Client: What surface does the binder cover on my target, the small subunit of assimilatory nitrite reductase [NAD(P)H] from Paenibacillaceae, or possibly one domain of it?

The target sequence is MLHPVAEQLVCFYEIGNIDDFPKKVGRVVCVEETEVALFRLDDDQFYAVANRNPHPRGGTLVDGIVSDLFLYDPLYDWKISLVDGTVQAPDRGQVEVYPVVVEGKTVKLGLPACDNFLS

The starting binder, a 79-residue minibinder, is MSEEELREEFARLFEQFSDNYEDFKELLEDAGAETVSELIEIVDERGDEELYERYARIKRLQVRYLHRLIRIAEELAAQ

Folding the sequences together gives this model.
């Protein structure tokens, strides 16, 4: 009796072409009711995080400023790793991160496939 | 836009960004805060949501100017 972890059952959704995404500018992507902030870096690498600010006052993350592999949130000056979603000291918090794969010029977003096991 | 026009636009936007940053510093000083974290603590302690909304407007403008400046810098690099 095995229930795969959500990370192992990841469904990839085509969300656009590389050329649709300006470098260093966040884009909102909504797939299966999950709202994601997607960021394209200089080296054509993409990073995706939940578009929900982990700060107690909330907000979104998509308007943040990206530098290197960090996202500086648009409201509270929190520094968030795009790689693992951790909020950097002295602040504390976590944001869910999602895999992004580029195949040719097609950008795909990976989301957990939890609903596949409820049906 | 030409390179000269892009550089002039960058300078204009940077001046607006700088003016907004001065507004930010004045807001902190008026509130008795030295940092954003202290400002948020003051807002929470006093229940002063009007102070928070003033702060949020300043931050929204800051981010808007930064994004515009970044896009001009990217366009200049592509020339």
């Amino acid at each position: 009796m095995l229930h795969p972890v959500a990370e192992q059952l990841v469904c990839f959704y085509e969300i656009g072409n590389i050329d649709d995404f300006p470098k260093k500018v966040g884009r909102v992507v909504c797939v299966e009711e999950t709202e994601v902030a997607l960021f394209r870096l200089d080296d054509d690498q993409f990073y995706a995080v939940a578009n929900r600010n982990p700060h107690p006052r909330g907000g979104t993350l998509v308007d943040g400023i990206v530098s290197d592999l960090f996202l500086y949130d648009p409201l509270y000056d929190w520094k968030i790793s795009l790689v693992d979603g951790t909020v950097q000291a002295p602040d504390r918090g976590q944001v869910e991160v999602y895999p992004v794969v580029v195949e040719g010029k097609t950008v795909k977003l990976g989301l957990p496939a939890c609903d596949n096991f409820l049906s | 836009m030409s390179e000269e026009e892009l550089r002039e636009e960058f300078a204009r936007l940077f001046e607006q960004f700088s003016d907004n940053y001065e507004d930010f510093k004045e807001l902190l000083e008026d509130a008795g805060a030295e940092t954003v974290s202290e400002l948020i603590e003051i807002v929470d302690e006093r229940g002063d949501e009007e102070l928070y909304e003033r702060y949020a407007r300043i931050k929204r403008l800051q981010v808007r100017y930064l994004h515009r400046l970044i896009r001009i810098a990217e366009e200049l690099a592509a020339q």

Consultant: It covers a patch made mostly of loops. Its second and third helices lie against target Arg57 and the stretch from Pro74 to Asp77, and the third continues past target Asp63 and Ile65 to Lys24. All the structures and binding effects here come from computation, not measurement. Each mutant is built on the working design, the best so far, and compared with it.

Client: Binder Val63, in the third helix, rests against target Asp63 and Pro74. Does changing Val63 to Thr affect binding?

Consultant: It seems to: predicted binding weakens. Threonine keeps the Asp63 contact but loses Pro74. It swaps a methyl for a hydroxyl, which probably suits the nonpolar proline ring less well.

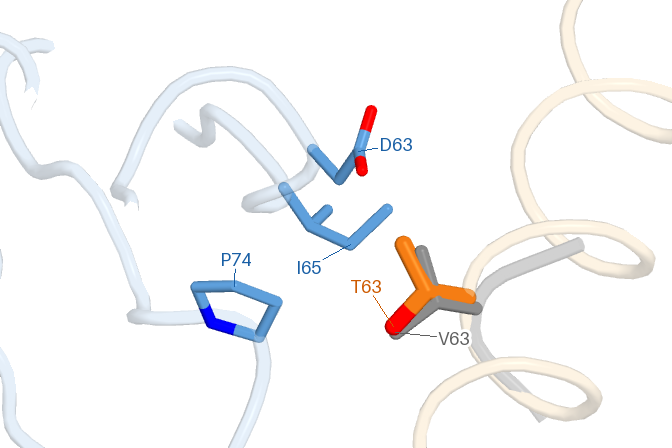
Val63 to Thr near target Asp63, Ile65 and Pro74, with the old side chain gray, the new one orange and target residues blue. Each close-up shows one of several predicted models, with close polar atoms joined by dashes; some don't hold up in repeat predictions, and the text doesn't count them.

Client: Binder Lys59 lies along target Pro74 and Leu75 and forms a salt bridge with Asp77. Which way does Lys59 to Tyr push binding?

Consultant: Sharply downward in the prediction, with no reliable bound arrangement. Lysine offers a slender hydrocarbon stem and a charged tip. Tyrosine cannot supply that charge, and its ring may be too broad.

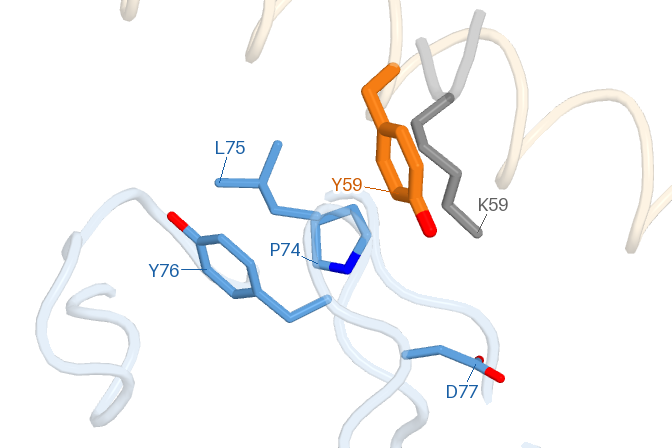
Lys59 to Tyr beside target Pro74, Leu75, Tyr76 and Asp77.

Client: Binder Glu49 pairs with target Arg57. Tyr55 and His67 hydrogen-bond to the backbone of target Leu75 and Asp63, respectively, and lean on Leu75 and Ile65. What do Glu49 to Ala, Tyr55 to Gln and His67 to Gln together do to the complex?

Consultant: They are predicted to weaken it greatly, leaving its geometry uncertain. A charge and two rings disappear at once, so I cannot apportion the loss.

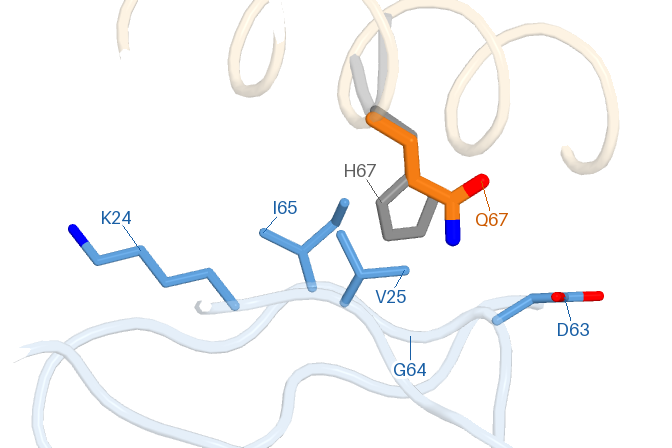
His67 to Gln, overlaid on the earlier pose, near target Asp63, Gly64 and Ile65.

Client: Binder Ala56, in the third helix, has no consistent target contact. For Ala56 to Val, what is the direction of any change?

Consultant: Upward: modelled binding improves. Valine reaches target Leu75, and its extra methyls probably bury more of that greasy side chain. Val56 joins the working design.

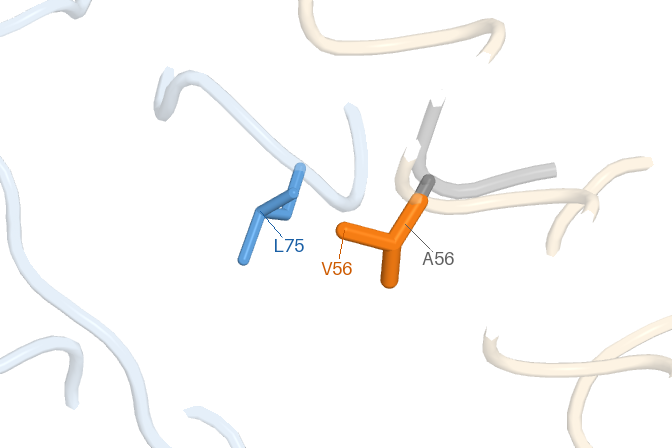
Ala56 to Val beside target Leu75.

Client: Binder Val43, in the second helix, only grazes target Arg57. Judge Val43 to Gln: does binding drop, hold or climb?

Consultant: It drops steeply in the prediction, and the binder finds no dependable placement. So faint a contact does not explain that. Perhaps valine supports the binder's own helix packing in a way that longer, polar glutamine cannot.

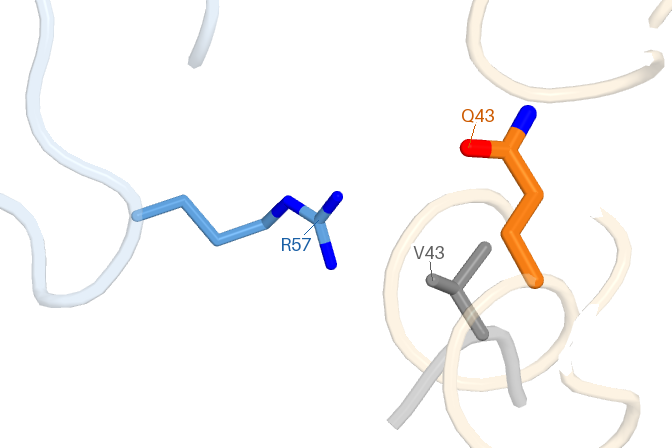
Val43 to Gln near target Arg57.

Client: Neither binder Ser37, in the second helix, nor Arg71, in the third, touches the target steadily. Following Ser37 to Arg and Arg71 to Leu, how does binding compare?

Consultant: It is predicted to be comparable, so neither substitution is kept. Arg37 forms a salt bridge with target Asp91, and Leu71 settles against target Pro22 and Val25. Other contacts rearrange, with binder Lys59 and Val63 both leaving target Pro74, so gains and losses may cancel.

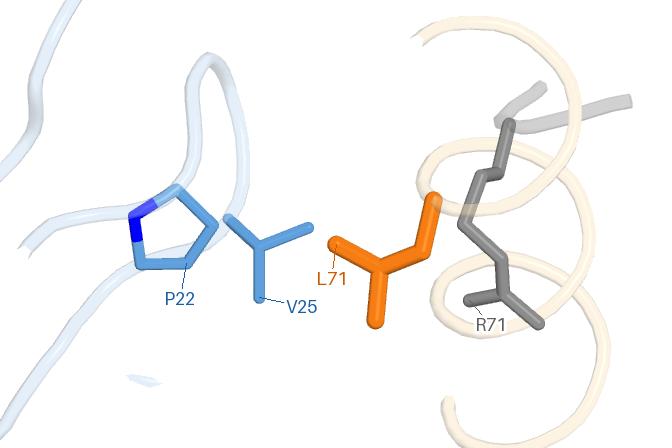
Arg71 to Leu beside target Pro22 and Val25.

Client: Binder Glu49 has its salt bridge to target Arg57, and Leu66 sits against target Ile65. Does Glu49 to Asp with Leu66 to Val affect binding?

Consultant: It appears to: computed binding weakens. Asp49 keeps the charge but loses the bridge, presumably for lack of reach. Val66 still meets target Ile65, though binder Ile70 no longer does. Either shortening could be responsible.

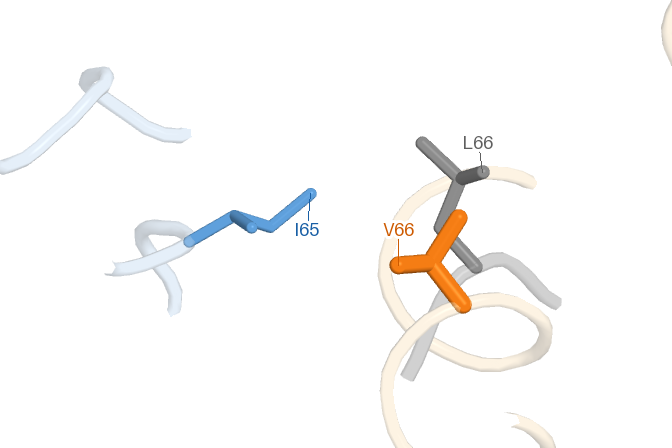
Leu66 to Val beside target Ile65.

Client: Binder Glu74, late in the third helix, forms a salt bridge with target Lys24. In which direction does Glu74 to Asn move binding?

Consultant: Downward, by the prediction. Asparagine hydrogen-bonds to the backbone of target Lys23 instead, while binder Lys59 loses target Pro74 and binder His67 trades target Ile65 for Asp63. In this setting, the neutral bond apparently does not repay those losses.

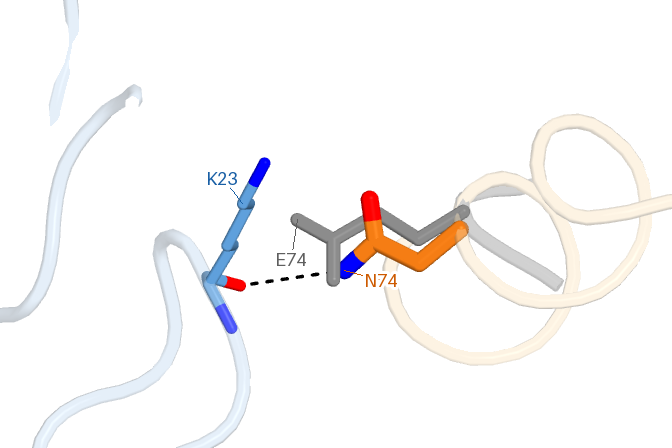
Glu74 to Asn near target Lys23, with the old binder overlaid on the new pose.

Client: Binder Val36, in the second helix, touches target Tyr76. What does Val36 to Trp, with Glu49 to Gln at the bridge to target Arg57, do to the complex's strength?

Consultant: Predicted strength falls a long way, and no convincing complex emerges. Tryptophan may crowd target Tyr76, and glutamine lacks the charge for a salt bridge. This mutant cannot separate the two effects.

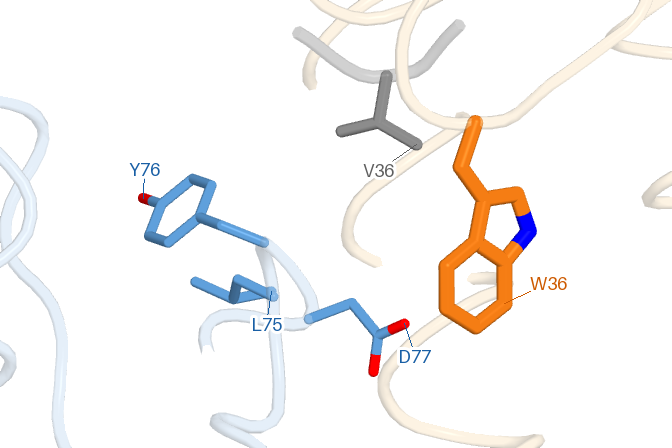
Val36 to Trp near target Leu75, Tyr76 and Asp77.

Client: Binder Leu66 contacts target Ile65. For Leu66 to Phe alone, which way does binding go, if anywhere?

Consultant: Downward: modelled binding deteriorates. Phenylalanine still touches Ile65, but binder Ile70 loses that residue and binder Glu74 loses its bridge to target Lys24. The larger ring may nudge the end of the helix away.

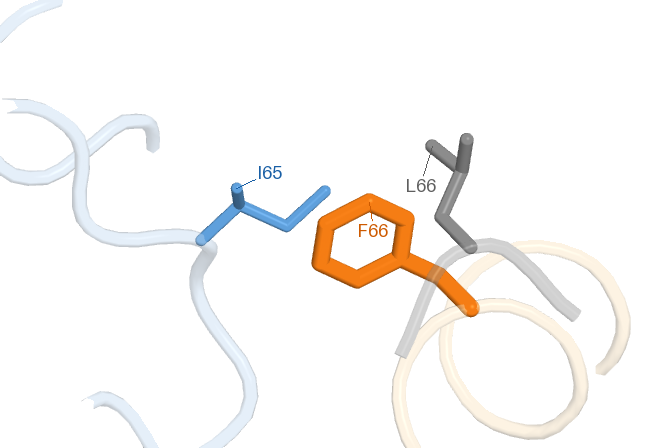
Leu66 to Phe beside target Ile65.

Client: Binder Val63 sits between target Asp63 and Pro74. Judge Val63 to Arg: does binding fall, stay level or rise?

Consultant: It is predicted to fall heavily. Arginine touches target Pro74 and hydrogen-bonds to the backbone of Asp73 and Pro74, but binder Lys59 loses Pro74 and binder His67 loses target Ile65. Together with the threonine result, that suggests a spot suited to a compact, nonpolar side chain.

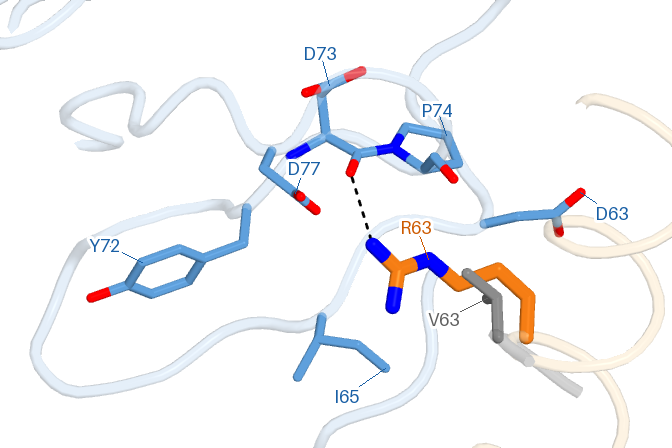
Val63 to Arg among target Asp63, Ile65, Asp73 and Pro74.

Client: Binder Val43 brushes target Arg57, Tyr55 holds target Leu75, and Ile70 touches target Ile65. With Val43 to Gln, Tyr55 to His and Ile70 to Phe, how does the mutant compare?

Consultant: It is expected to bind far worse, with no trustworthy pose. Gln43 alone has a similar effect, so this says little about the other two substitutions.

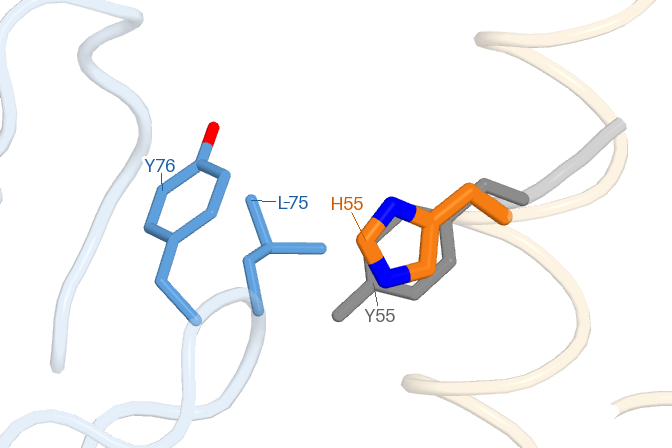
Tyr55 to His, overlaid on the earlier pose, beside target Leu75 and Tyr76.

Client: Binder Glu49 and Tyr52 both engage target Arg57, Tyr52 also hydrogen-bonds to target Tyr76, and Val63 meets target Asp63 and Pro74. Do Glu49 to Ile, Tyr52 to Val and Val63 to Leu affect binding?

Consultant: They seem to: predicted binding weakens drastically, and the binder's position is unresolved. Removing both an acid and an aromatic ring from beside the arginine is a plausible cause, though Leu63 may contribute.

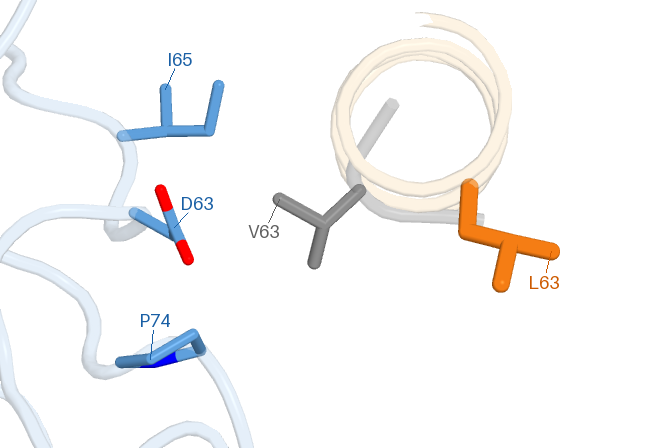
Val63 to Leu near target Asp63, Ile65 and Pro74.

Client: Binder Leu66 and His67 touch target Ile65, His67 also bonds to the backbone of target Asp63 and Gly64, and Glu74 pairs with target Lys24. Which way do Leu66 to Ile, His67 to Asn and Glu74 to Asn push binding?

Consultant: Upward in the prediction, and all three enter the working design. Ile66 stays on target Ile65, Asn67 keeps the Asp63 backbone bond and meets target Val25, and Asn74 bonds to the backbone of target Lys23. Binder Ile70 and Arg71 also reach Val25, although Val56, Lys59 and Val63 each shed a contact. The helix may seat better against the Val25 loop. Asn74 is unfavorable alone, so the gain appears to need one or both of its companions.

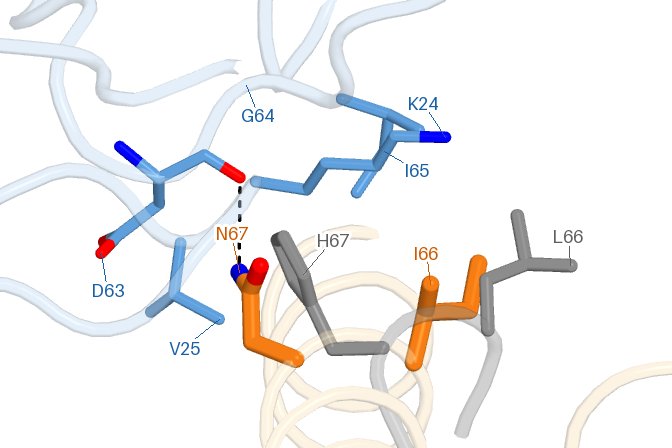
His67 to Asn and Leu66 to Ile near target Val25, Asp63, Gly64 and Ile65.

Client: Binder Asp44, in the second helix, forms another salt bridge with target Arg57, and Tyr55 grips target Leu75 by side chain and backbone. For Asp44 to Glu with Tyr55 to Gln, what is the direction of any change?

Consultant: Steeply downward in the prediction, with no credible bound structure. Glutamate keeps the charge but alters the reach, and glutamine gives up the ring. Each mutant replacing Tyr55 so far fares badly, but always alongside other substitutions.

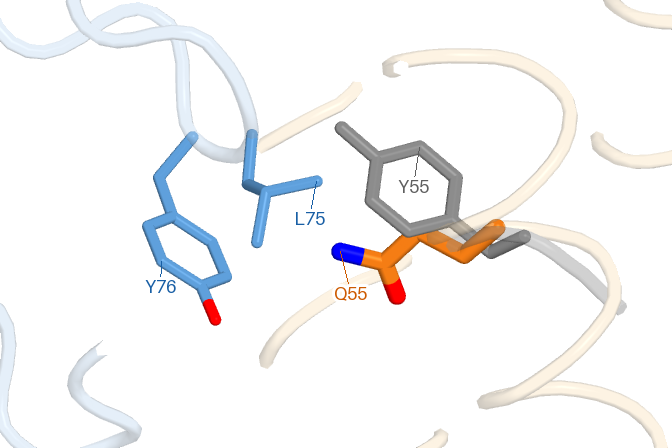
Tyr55 to Gln, overlaid on the earlier pose, beside target Leu75 and Tyr76.

Client: Binder Val36 rests on target Tyr76. Judge Val36 to Arg: does binding drop, hold or climb?

Consultant: Computed binding drops sharply. The binder shifts, leaving Arg36 just brushing target Asp63. Binder Ile40 comes off target Tyr76, Tyr55 stops resting on target Leu75, and Lys59 loses its bridge to target Asp77. As may be true of tryptophan, arginine probably needs more room than this position offers.

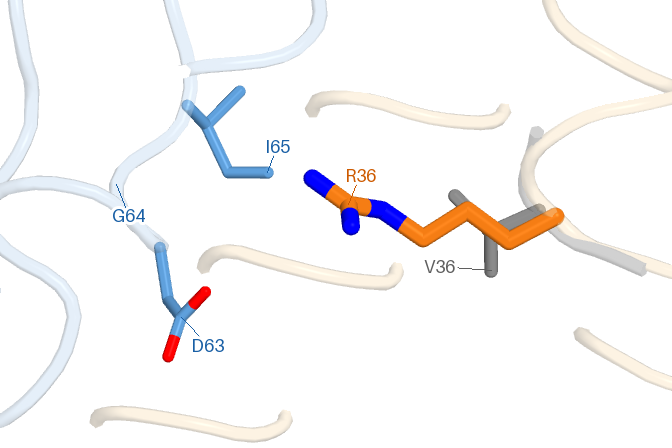
Val36 to Arg near target Asp63, Gly64 and Ile65, with the old binder overlaid on the new pose.

Client: Binder Glu26, in the first helix, has no lasting target contact, while Arg71 now touches target Val25. Following Glu26 to Arg and Arg71 to Leu, how does binding compare?

Consultant: It is predicted to beat the working design, so both are carried forward. Leu71 covers target Pro22 and Val25, a natural nonpolar match, while Arg26 makes no steady contact. Leucine is the tempting explanation, but it is never tested alone, and its pairing with Arg37 on an earlier design shows no gain.

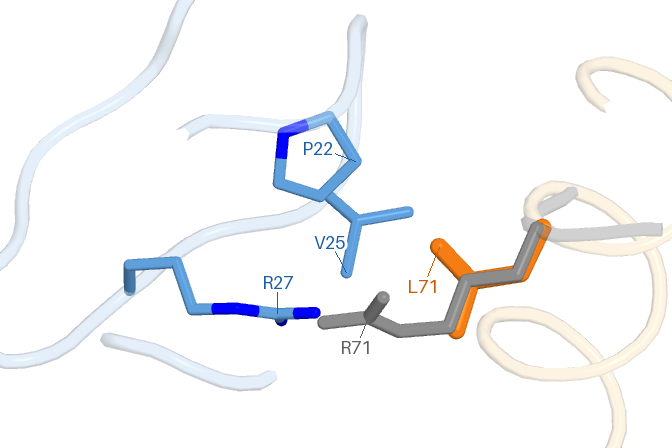
Arg71 to Leu near target Pro22, Val25 and Arg27.

Client: Binder Val63 now contacts target Pro74, and Ile70 contacts target Val25. Does Val63 to Ala with Ile70 to Glu affect binding?

Consultant: It seems to: modelled binding weakens. Ala63 loses Pro74 and only skims target Asp63. Glu70 lies against target Lys24 and Val25 without a salt bridge, and binder Asn74 gains target Pro22. Reduced nonpolar cover at either position could explain the decline.

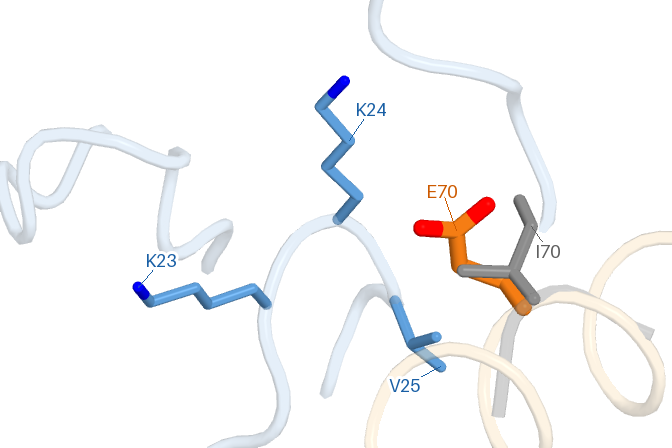
Ile70 to Glu beside target Lys23, Lys24 and Val25.

Client: Binder Ile40 touches target Tyr76, Tyr52 bonds to that tyrosine and leans on target Arg57, and Asn67 meets target Val25 and the Asp63 backbone. Where do Ile40 to Met, Tyr52 to Phe and Asn67 to His push binding?

Consultant: Downward, the prediction says. Met40 stays on Tyr76, and His67 keeps both partners while also resting on Asp63. Phe52 lies against Arg57 and Tyr76 but has no hydroxyl for the hydrogen bond. That is the clearest loss, though no mutant isolates it.

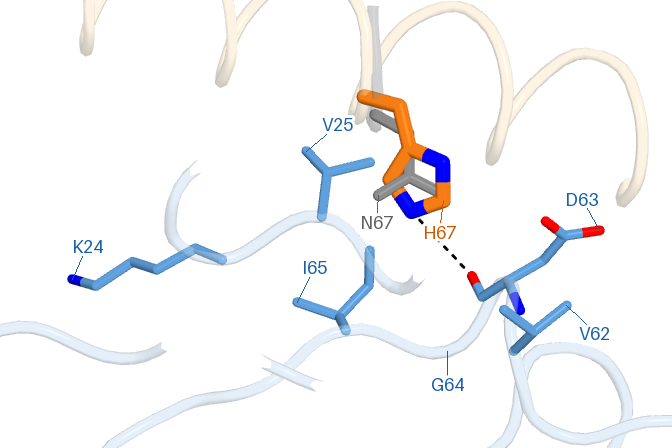
Asn67 to His near target Val25, Asp63, Gly64 and Ile65.

Client: Which design comes out best overall?

Consultant: The one combining Glu26 to Arg, Ala56 to Val, Leu66 to Ile, His67 to Asn, Arg71 to Leu and Glu74 to Asn. It is predicted to bind far better than the starting binder, with a confidently modelled interface that includes Val56 back on target Leu75.

Its sequence is MSEEELREEFARLFEQFSDNYEDFKRLLEDAGAETVSELIEIVDERGDEELYERYVRIKRLQVRYINRLILIANELAAQ

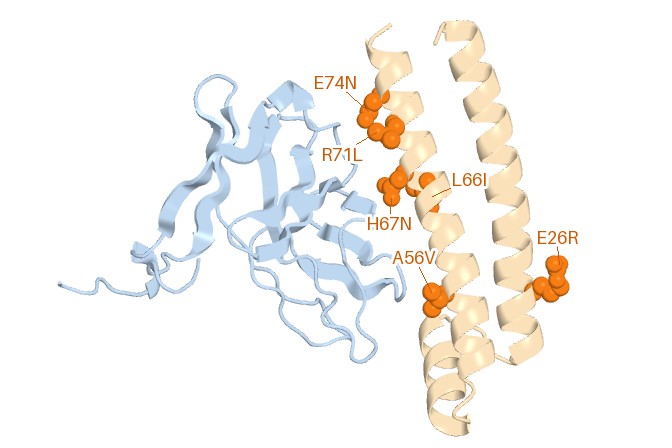
The whole final complex, with the target pale blue, the binder pale orange and side chains that differ from the start as orange spheres.

Client: So what does this target want from a binder?

Consultant: Around target Arg57, the predictions favor binder Asp44 and Glu49 as acids, with Tyr52 alongside bonding to target Tyr76. Along target Pro74 to Asp77, they favor aliphatic Val36, Ile40, Val56 and Val63, Tyr55 for its ring and backbone bond, and Lys59 for its stem and charge.

Farther along the third helix, they favor nonpolar Ile66 on target Ile65, and Ile70 and Leu71 over the Pro22 and Val25 loop, with Asn67 and Asn74 bonding to the target backbone. These choices, like the acids and tyrosines, are supported as combinations.

The predictions argue against arginine at binder positions 36 and 63, threonine at 63, glutamine at 43, aromatic rings at 59 and 66, and introducing Asn74 by itself. They favor filling a small gap with a nonpolar side chain of matching size, as Val56 does, while leaving neighboring contacts in place.